Reshaping a helical minibinder against a clostridial ribonuclease P protein

The surface this binder covers on the ribonuclease P protein component from Clostridia is a hydrophobic patch, formed by a helix and neighboring strands and rimmed with lysines and arginines. The binder has 70 residues in three helices. All structures here are computed, and the effect of each change is judged from the modelled interface rather than measured.

Target sequence: MVMKKTKMLKKNYEFKKVLTKGKCFSGKYIMAFIQKNNSKRLNFLGLAISTKVCKAVGRNRLKRLIRESYLLEESKIPEGYSIVFLWNKREKPENAYFKNIYDDVKKIFSKAELYSEKG

Starting binder: SAKELTELGVEAYVEFMAERGEASLEGAMSLVIEMLNEKGVEVTDELRQFIRDSAEESLREEAEARAARQ

This is the structural model for those sequences.
């Protein structure tokens, strides 16, 4: 799958803005800071998984699970949001499967009120 | 909690900035203090010290992890 309306966060100041100005929402395995940005057509996605969580191969696996889960929900949320996902260090990475990460993404987006009940 | 939010912010900052070669103690503290203030958390002297300790630990561990990768 290819992200259609999302670019990866690249710039330090954009990352800092999401953490400082964004609201934090939690699932069981992941958390997210979410901040309305100025773009009318794009979301931005950042994935920050500490080296303390696991080795690089494991972190790449976790990032992939989060990215794929995000992609399934991309079309269901509004444009113009910047999102940084983080791993909950209390949880072991080997307990992560696609289903529980996907459930967390949906929970987070629900808590952030990104799912509109009317258009 | 304030301490949980601190650890989260410190770790996110270090992971994102170290990949770009720009992680620093002062940067981590500045970002986390601003983050806590924006969320309505008072940054007492005790919390400030916890932020510093958390950032120093995270930076050291990141440096060690990068060195181990050779």
């Amino acid at each position: 799958m290819v992200m259609k309306k999302t670019k990866m966060l690249k710039k330090n100041y954009e990352f800092k803005k999401v953490l400082t100005k964004g609201k934090c929402f939690s699932g069981k395995y992941i958390m997210a800071f979410i901040q309305k940005n100025n773009s009318k057509r794009l979301n931005f996605l950042g994935l920050a998984i500490s080296t303390k969580v696991c080795k690089a191969v494991g972190r790449n696996r976790l990032k992939r699970l989060i990215r794929e889960s995000y992609l399934l929900e991309e079309s269901k949320i509004p444009e113009g949001y910047s999102i940084v996902f983080l791993w909950n260090k209390r949880e072991k990475p080997e307990n992560a499967y696609f289903k529980n990460i996907y459930d967390d993404v949906k929970k987070i987006f629900s808590k952030a009120e990104l799912y509109s009940e009317k258009g | 909690s304030a301490k949980e939010l601190t650890e989260l912010g410190v770790e996110a900052y270090v992971e994102f900035m170290a990949e770009r070669g720009e992680a620093s103690l002062e940067g981590a503290m500045s970002l986390v203090i601003e983050m806590l203030n924006e969320k309505g958390v008072e940054v007492t002297d005790e919390l400030r010290q916890f932020i510093r300790d958390s950032a120093e630990e995270s930076l050291r561990e990141e440096a060690e992890a990068r060195a181990a990768r050779q």

At the start, binder helix 1 lies across target F15, M31, F33 and L86, helix 2 covers target L19 and T20, and helix 3 reaches target T51 and K52. Each variant is made from, and compared with, the parent sequence, meaning the best design so far. Residues belong to the binder unless marked as the target's.

The first variant is L5->G + F16->L in helix 1, where L5 rests on target F33 and F16 on target F15. The pair is predicted to destabilize the complex. The binder shifts, G5 has no lasting contact, and L16 meets target F15, L19 and A48. Lost packing or glycine's poor helix propensity could be responsible, but the two changes cannot be separated.

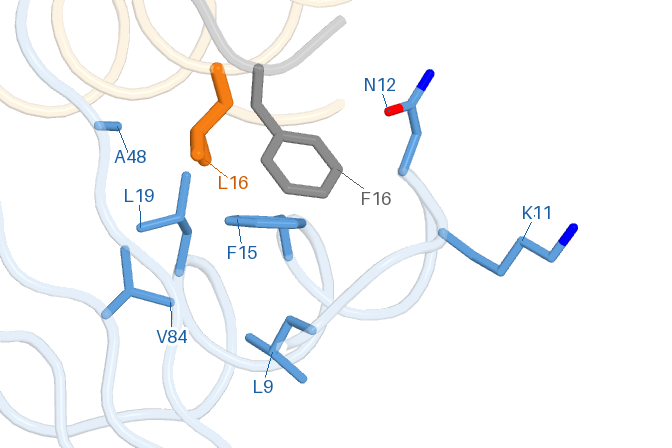
F16->L near target F15, L19 and A48, with the old side chain gray, the new one orange and target residues blue. These views use one predicted model apiece and draw its polar contacts as dashes; only those that persist from model to model count as bonds in the text.

Y13->F removes the hydroxyl from a helix 1 ring that only grazes target F15 and K16. The prediction is a less stable complex. F13 merely brushes target F15, and so small a difference in contacts does not explain the loss.

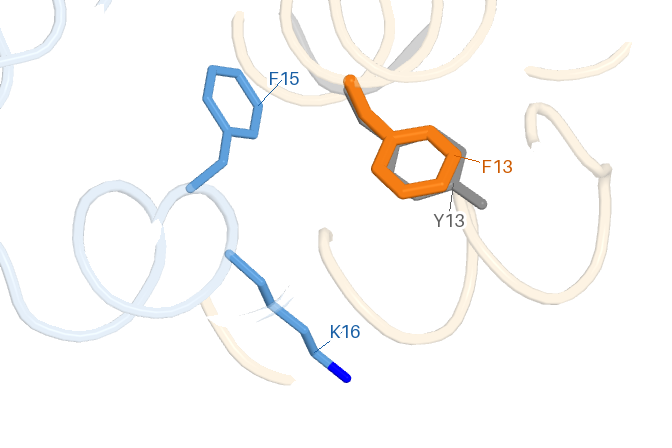
Y13->F beside target F15 and K16.

In L8->F + K39->L, the old L8 sits against target M31, F33 and L86, while K39 in helix 2 touches target F33 and hydrogen bonds to the backbone of target G22. A large destabilization is predicted, and the binder can no longer be placed reliably. Crowding by the ring, loss of the hydrogen bond, or both may be to blame.

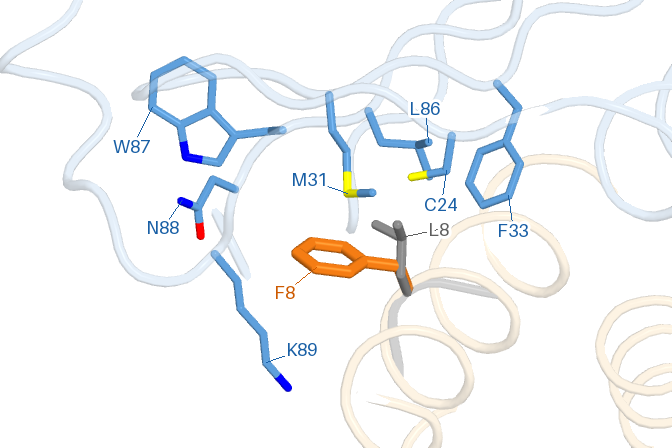
L8->F among target M31, F33 and L86.

E7->Q + L8->I alters that same leucine and a glutamate just within reach of target K89. Predicted stability is about the same. I8 keeps target M31 and F33 but loses target L86, while E19 gains a salt bridge to target K63. The site seems to tolerate another aliphatic shape.

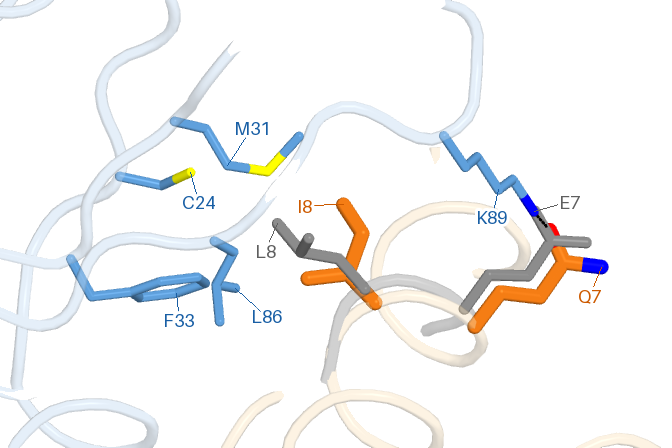
E7->Q + L8->I with target M31, F33, L86 and K89.

R20->Q replaces a helix 1 arginine that hydrogen bonds to the backbone of target K10. The complex is predicted to be about as stable as before. Q20 only skims target K10 and N12, though a new hydrogen bond from K39 to the backbone of target T20 may compensate. The starting binder is still the parent sequence.

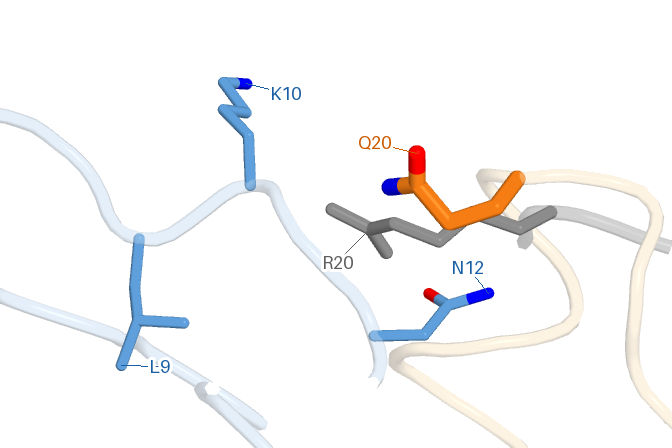
R20->Q near target L9, K10 and N12.

L8->M + G9->R changes the leucine on target M31, F33 and L86, along with a glycine that hardly reaches target L19. Together they are predicted to stabilize the complex, and both enter the parent sequence. M8 lies against target M31 and K89, while R9 covers target L19 and F33 and hydrogen bonds to the backbone of that leucine. Arginine plausibly fills space that glycine left empty, although this variant alone cannot divide the credit.

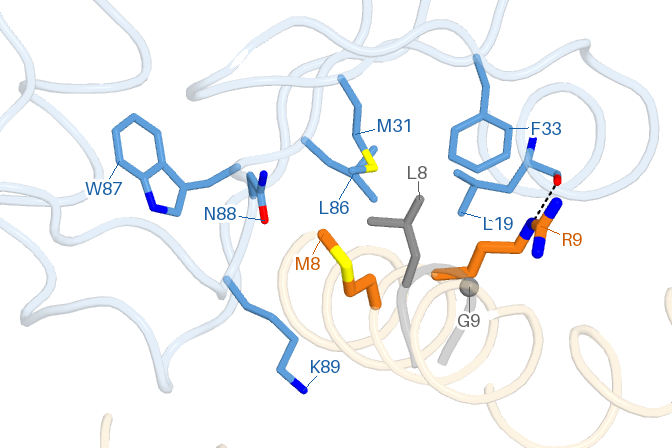
L8->M + G9->R with target L19, M31, F33 and K89.

R9->L puts a purely hydrophobic side chain in place of the arginine on target L19 and F33. This is predicted to destabilize the complex. L9 still touches target L19 but has neither the hydrogen bond nor the contact with target F33, suggesting that arginine's length and polar tip matter.

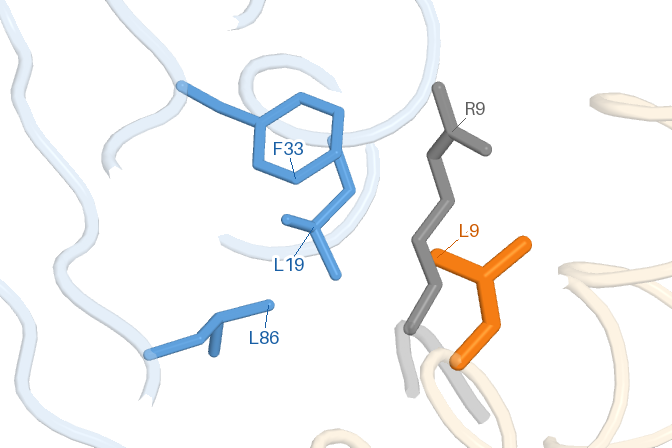
R9->L beside target L19, F33 and L86.

E15->K reverses a charge in helix 1, where the glutamate pairs with target R59 and K63 and hydrogen bonds to the backbone of target I49. The predicted destabilization is severe, and no reliable binding position emerges. The likely cause is repulsion between the lysine and those basic target residues.

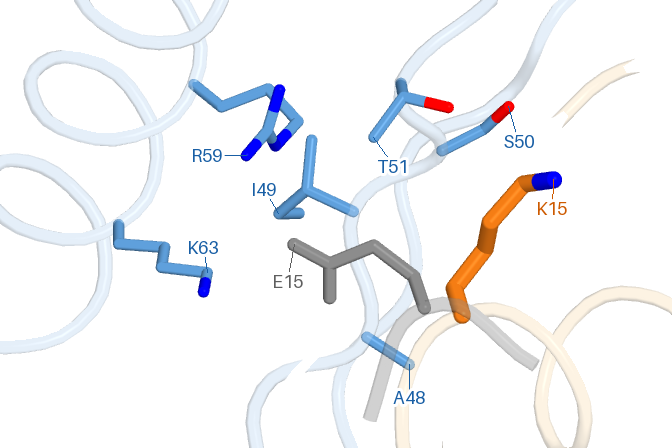
E15->K near target I49, R59 and K63.

L31->S shrinks a helix 2 residue that leans on target K16. It is predicted to stabilize the complex and is carried forward. S31 makes no consistent contact itself, but F16 gains target L9, K10 and K11, while E11 and E15 lose hydrogen bonds to target S50 and I49, respectively. The benefit looks indirect, perhaps because less bulk lets helix 1 settle differently.

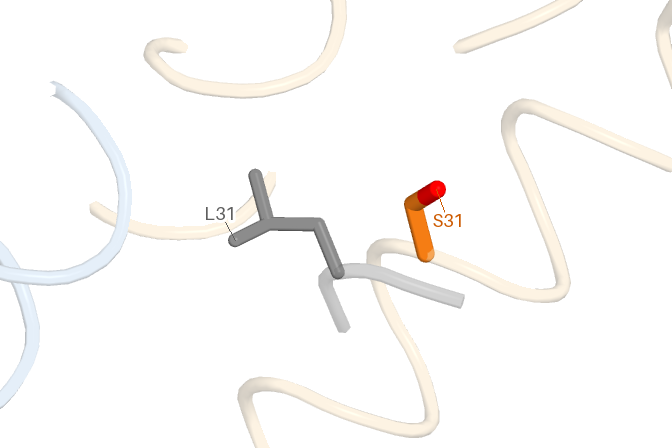
L31->S, with the old binder laid onto the new pose and no target residue close enough to draw.

E38->W swaps a helix 2 glutamate, salt bridged to target K16, for a large ring. No real change in stability is predicted, so E38 stays. W38 just brushes target K16 and K21. Renewed contacts from E11 to target S50 and from E15 to target I49 may offset the lost charge pair.

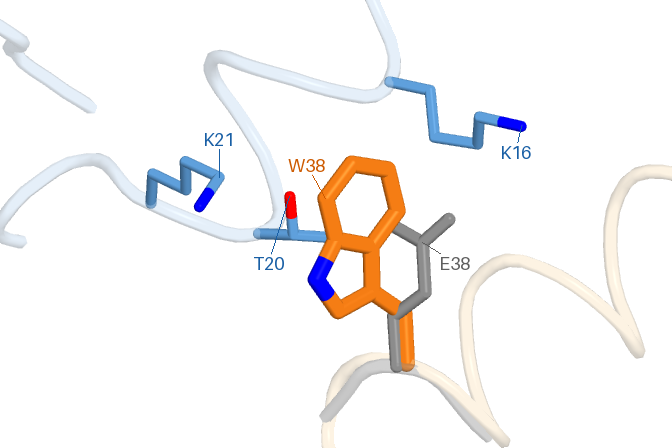
E38->W near target K16, T20 and K21.

E7->D shortens the glutamate that grazes target K89. The change is predicted to be neutral. D7 has no persistent partner, as might be expected at the margin of the interface.

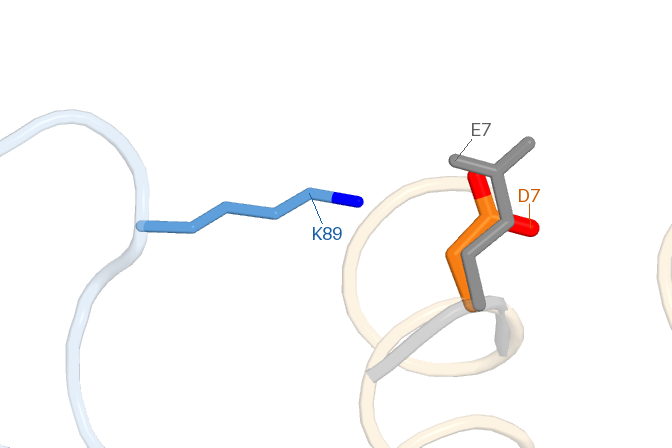
E7->D beside target K89.

E15->Q removes the charge from a residue now paired with target R59. Predicted stability holds about level, and the parent sequence keeps E15. Q15 lightly touches target I49, T51 and R59. Given the lysine result on an earlier parent sequence, avoiding positive charge here seems more important than keeping the salt bridge.

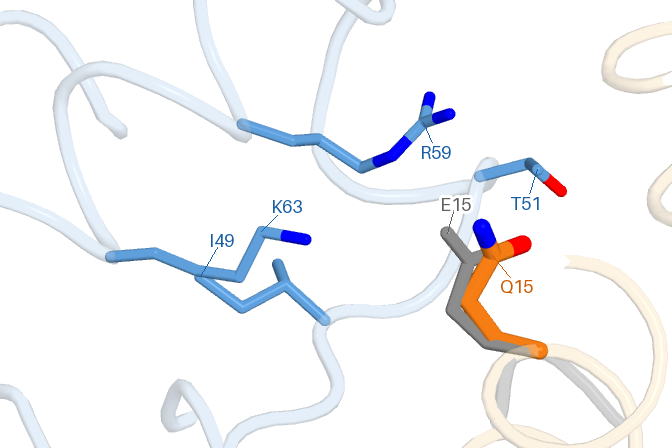
E15->Q with target I49, T51, R59 and K63.

Y13->F is tried on the current parent sequence, whose tyrosine rests against target N12, K16 and L19. Here it is predicted to stabilize the complex, and it is kept. F13 retains those contacts and adds target F15. The ring was scarcely engaged when the same change was unfavorable, so dropping the hydroxyl probably pays only once the ring sits snugly against the target helix.

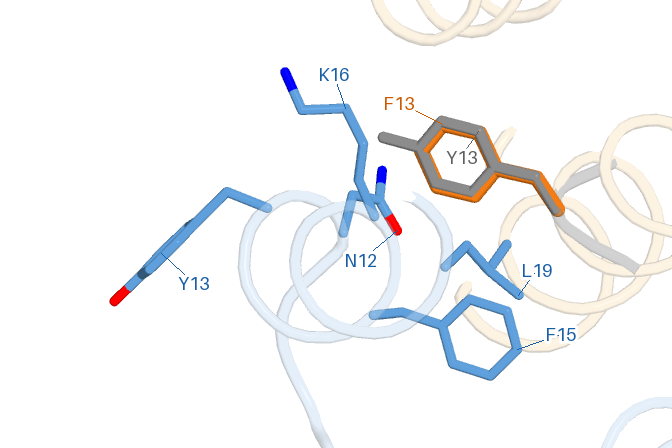
Binder Y13->F among target N12, F15, K16 and L19.

E7->R + R9->Y replaces the glutamate near target K89 and the arginine that touches target F33 and bonds to the backbone of target L19. The pair is predicted to destabilize the complex. R7 finds no steady partner. Y9 keeps the hydrogen bond and lies on target L19 but misses target F33, and E4 loses its salt bridge to target R90. A rigid ring may fit less well than arginine, though the charge reversal could also contribute.

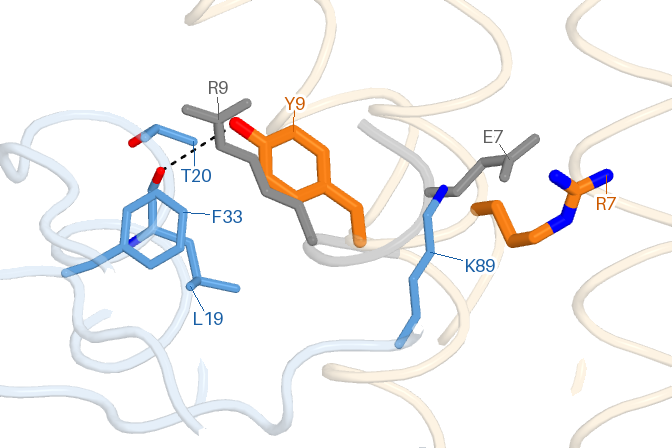
E7->R + R9->Y with target L19, T20, F33 and K89.

E34->R reverses a helix 2 charge that pairs with target K16. The prediction shows essentially unchanged stability. R34 has only glancing contact with that lysine, which may matter little because E38 also pairs with it.

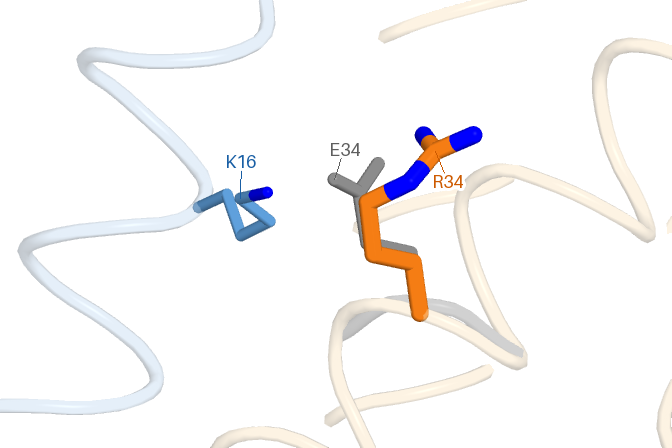
E34->R beside target K16.

E57->H alters a helix 3 residue lying against target T51. It is predicted neither to stabilize nor to destabilize the complex appreciably. H57 keeps the contact and adds a hydrogen bond to target T51, while E61 and E62 gain salt bridges to target K55 and R59. Such polar contacts may do little more than replace interactions with water.

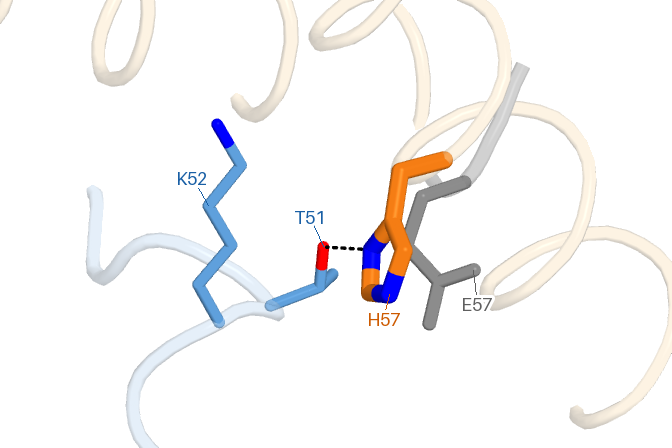
E57->H near target T51 and K52.

E7->Y places a ring where glutamate barely reaches target K89. Predicted stability stays much the same. Y7 forms no lasting contact, and L5 trades target F33 for target C24. Position 7 again appears to contribute little.

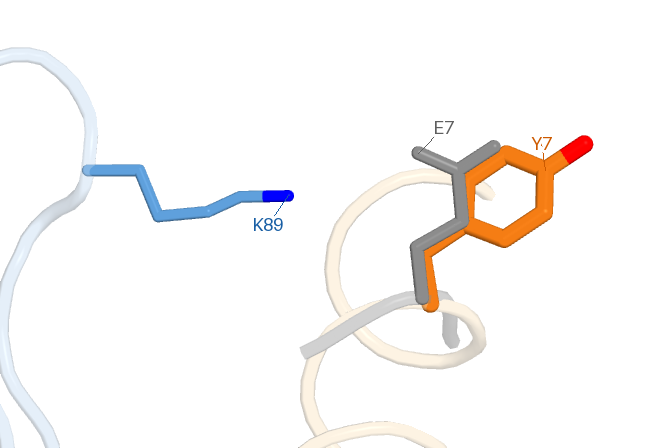
E7->Y beside target K89.

F13->I substitutes a branched side chain for the ring spanning target N12, F15, K16 and L19. A less stable complex is predicted. I13 holds target F15 and K16 but loses target N12 and L19, so hydrophobicity without the ring's reach is probably insufficient.

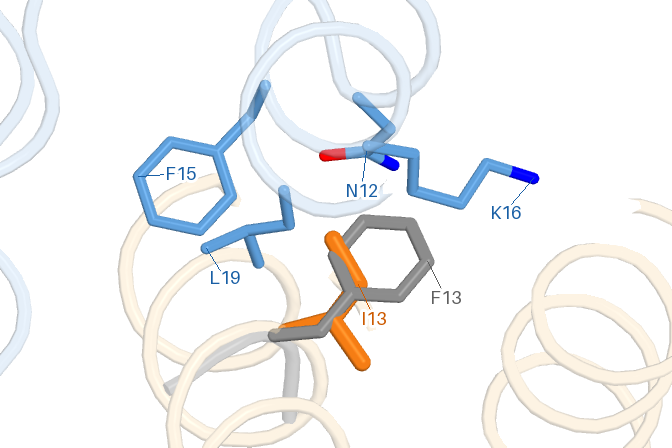
F13->I among target N12, F15, K16 and L19.

R9->A cuts back the arginine that lies on target F33 and bonds to the backbone of target L19. It is predicted to destabilize the complex greatly. A9 has no steady contact, the binder shifts, and L5, F13 and F16 lose their hold on target F33, N12 and K10, respectively. R9 therefore seems to help position all of helix 1.

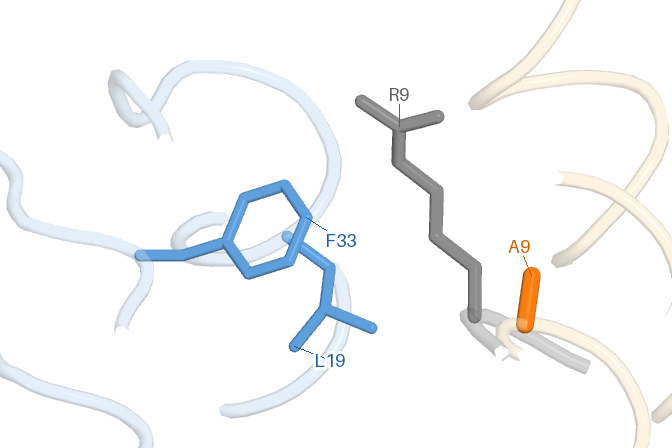
R9->A beside target L19 and F33.

The best design overall carries L8->M + G9->R + Y13->F + L31->S. Its interface is modelled with confidence, and its complex is predicted to be far more stable than the starting one.

Final binder: SAKELTEMRVEAFVEFMAERGEASLEGAMSSVIEMLNEKGVEVTDELRQFIRDSAEESLREEAEARAARQ

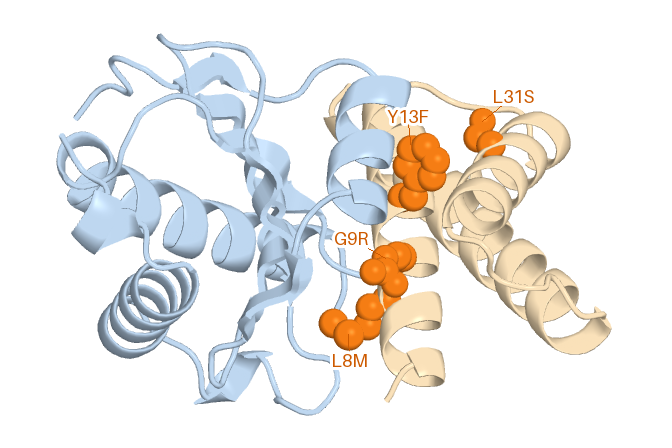
The final complex, with the target pale blue, the binder pale orange and side chains that differ from the start as orange spheres.

Against this target, the predictions favor an interface carried by helix 1. Position 9 does best with arginine, which reaches both target F33 and the backbone of target L19. Position 13 prefers phenylalanine once it is seated against target N12, F15, K16 and L19. Around them, L5, an aliphatic residue at 8 and A12 cover target F33, M31 and L86, while F16 meets target F15 and the loop at target L9 to K11. On helix 2, a small serine is favored over leucine at 31.

Glutamates complement the basic rim, but those at 15, 34, 38 and 57 can each be replaced at little predicted cost, and position 7 is permissive. The predictions argue against lysine at 15, alanine or leucine at 9, and isoleucine at 13. They also disfavor L5->G + F16->L and L8->F + K39->L, though these are known only as pairs.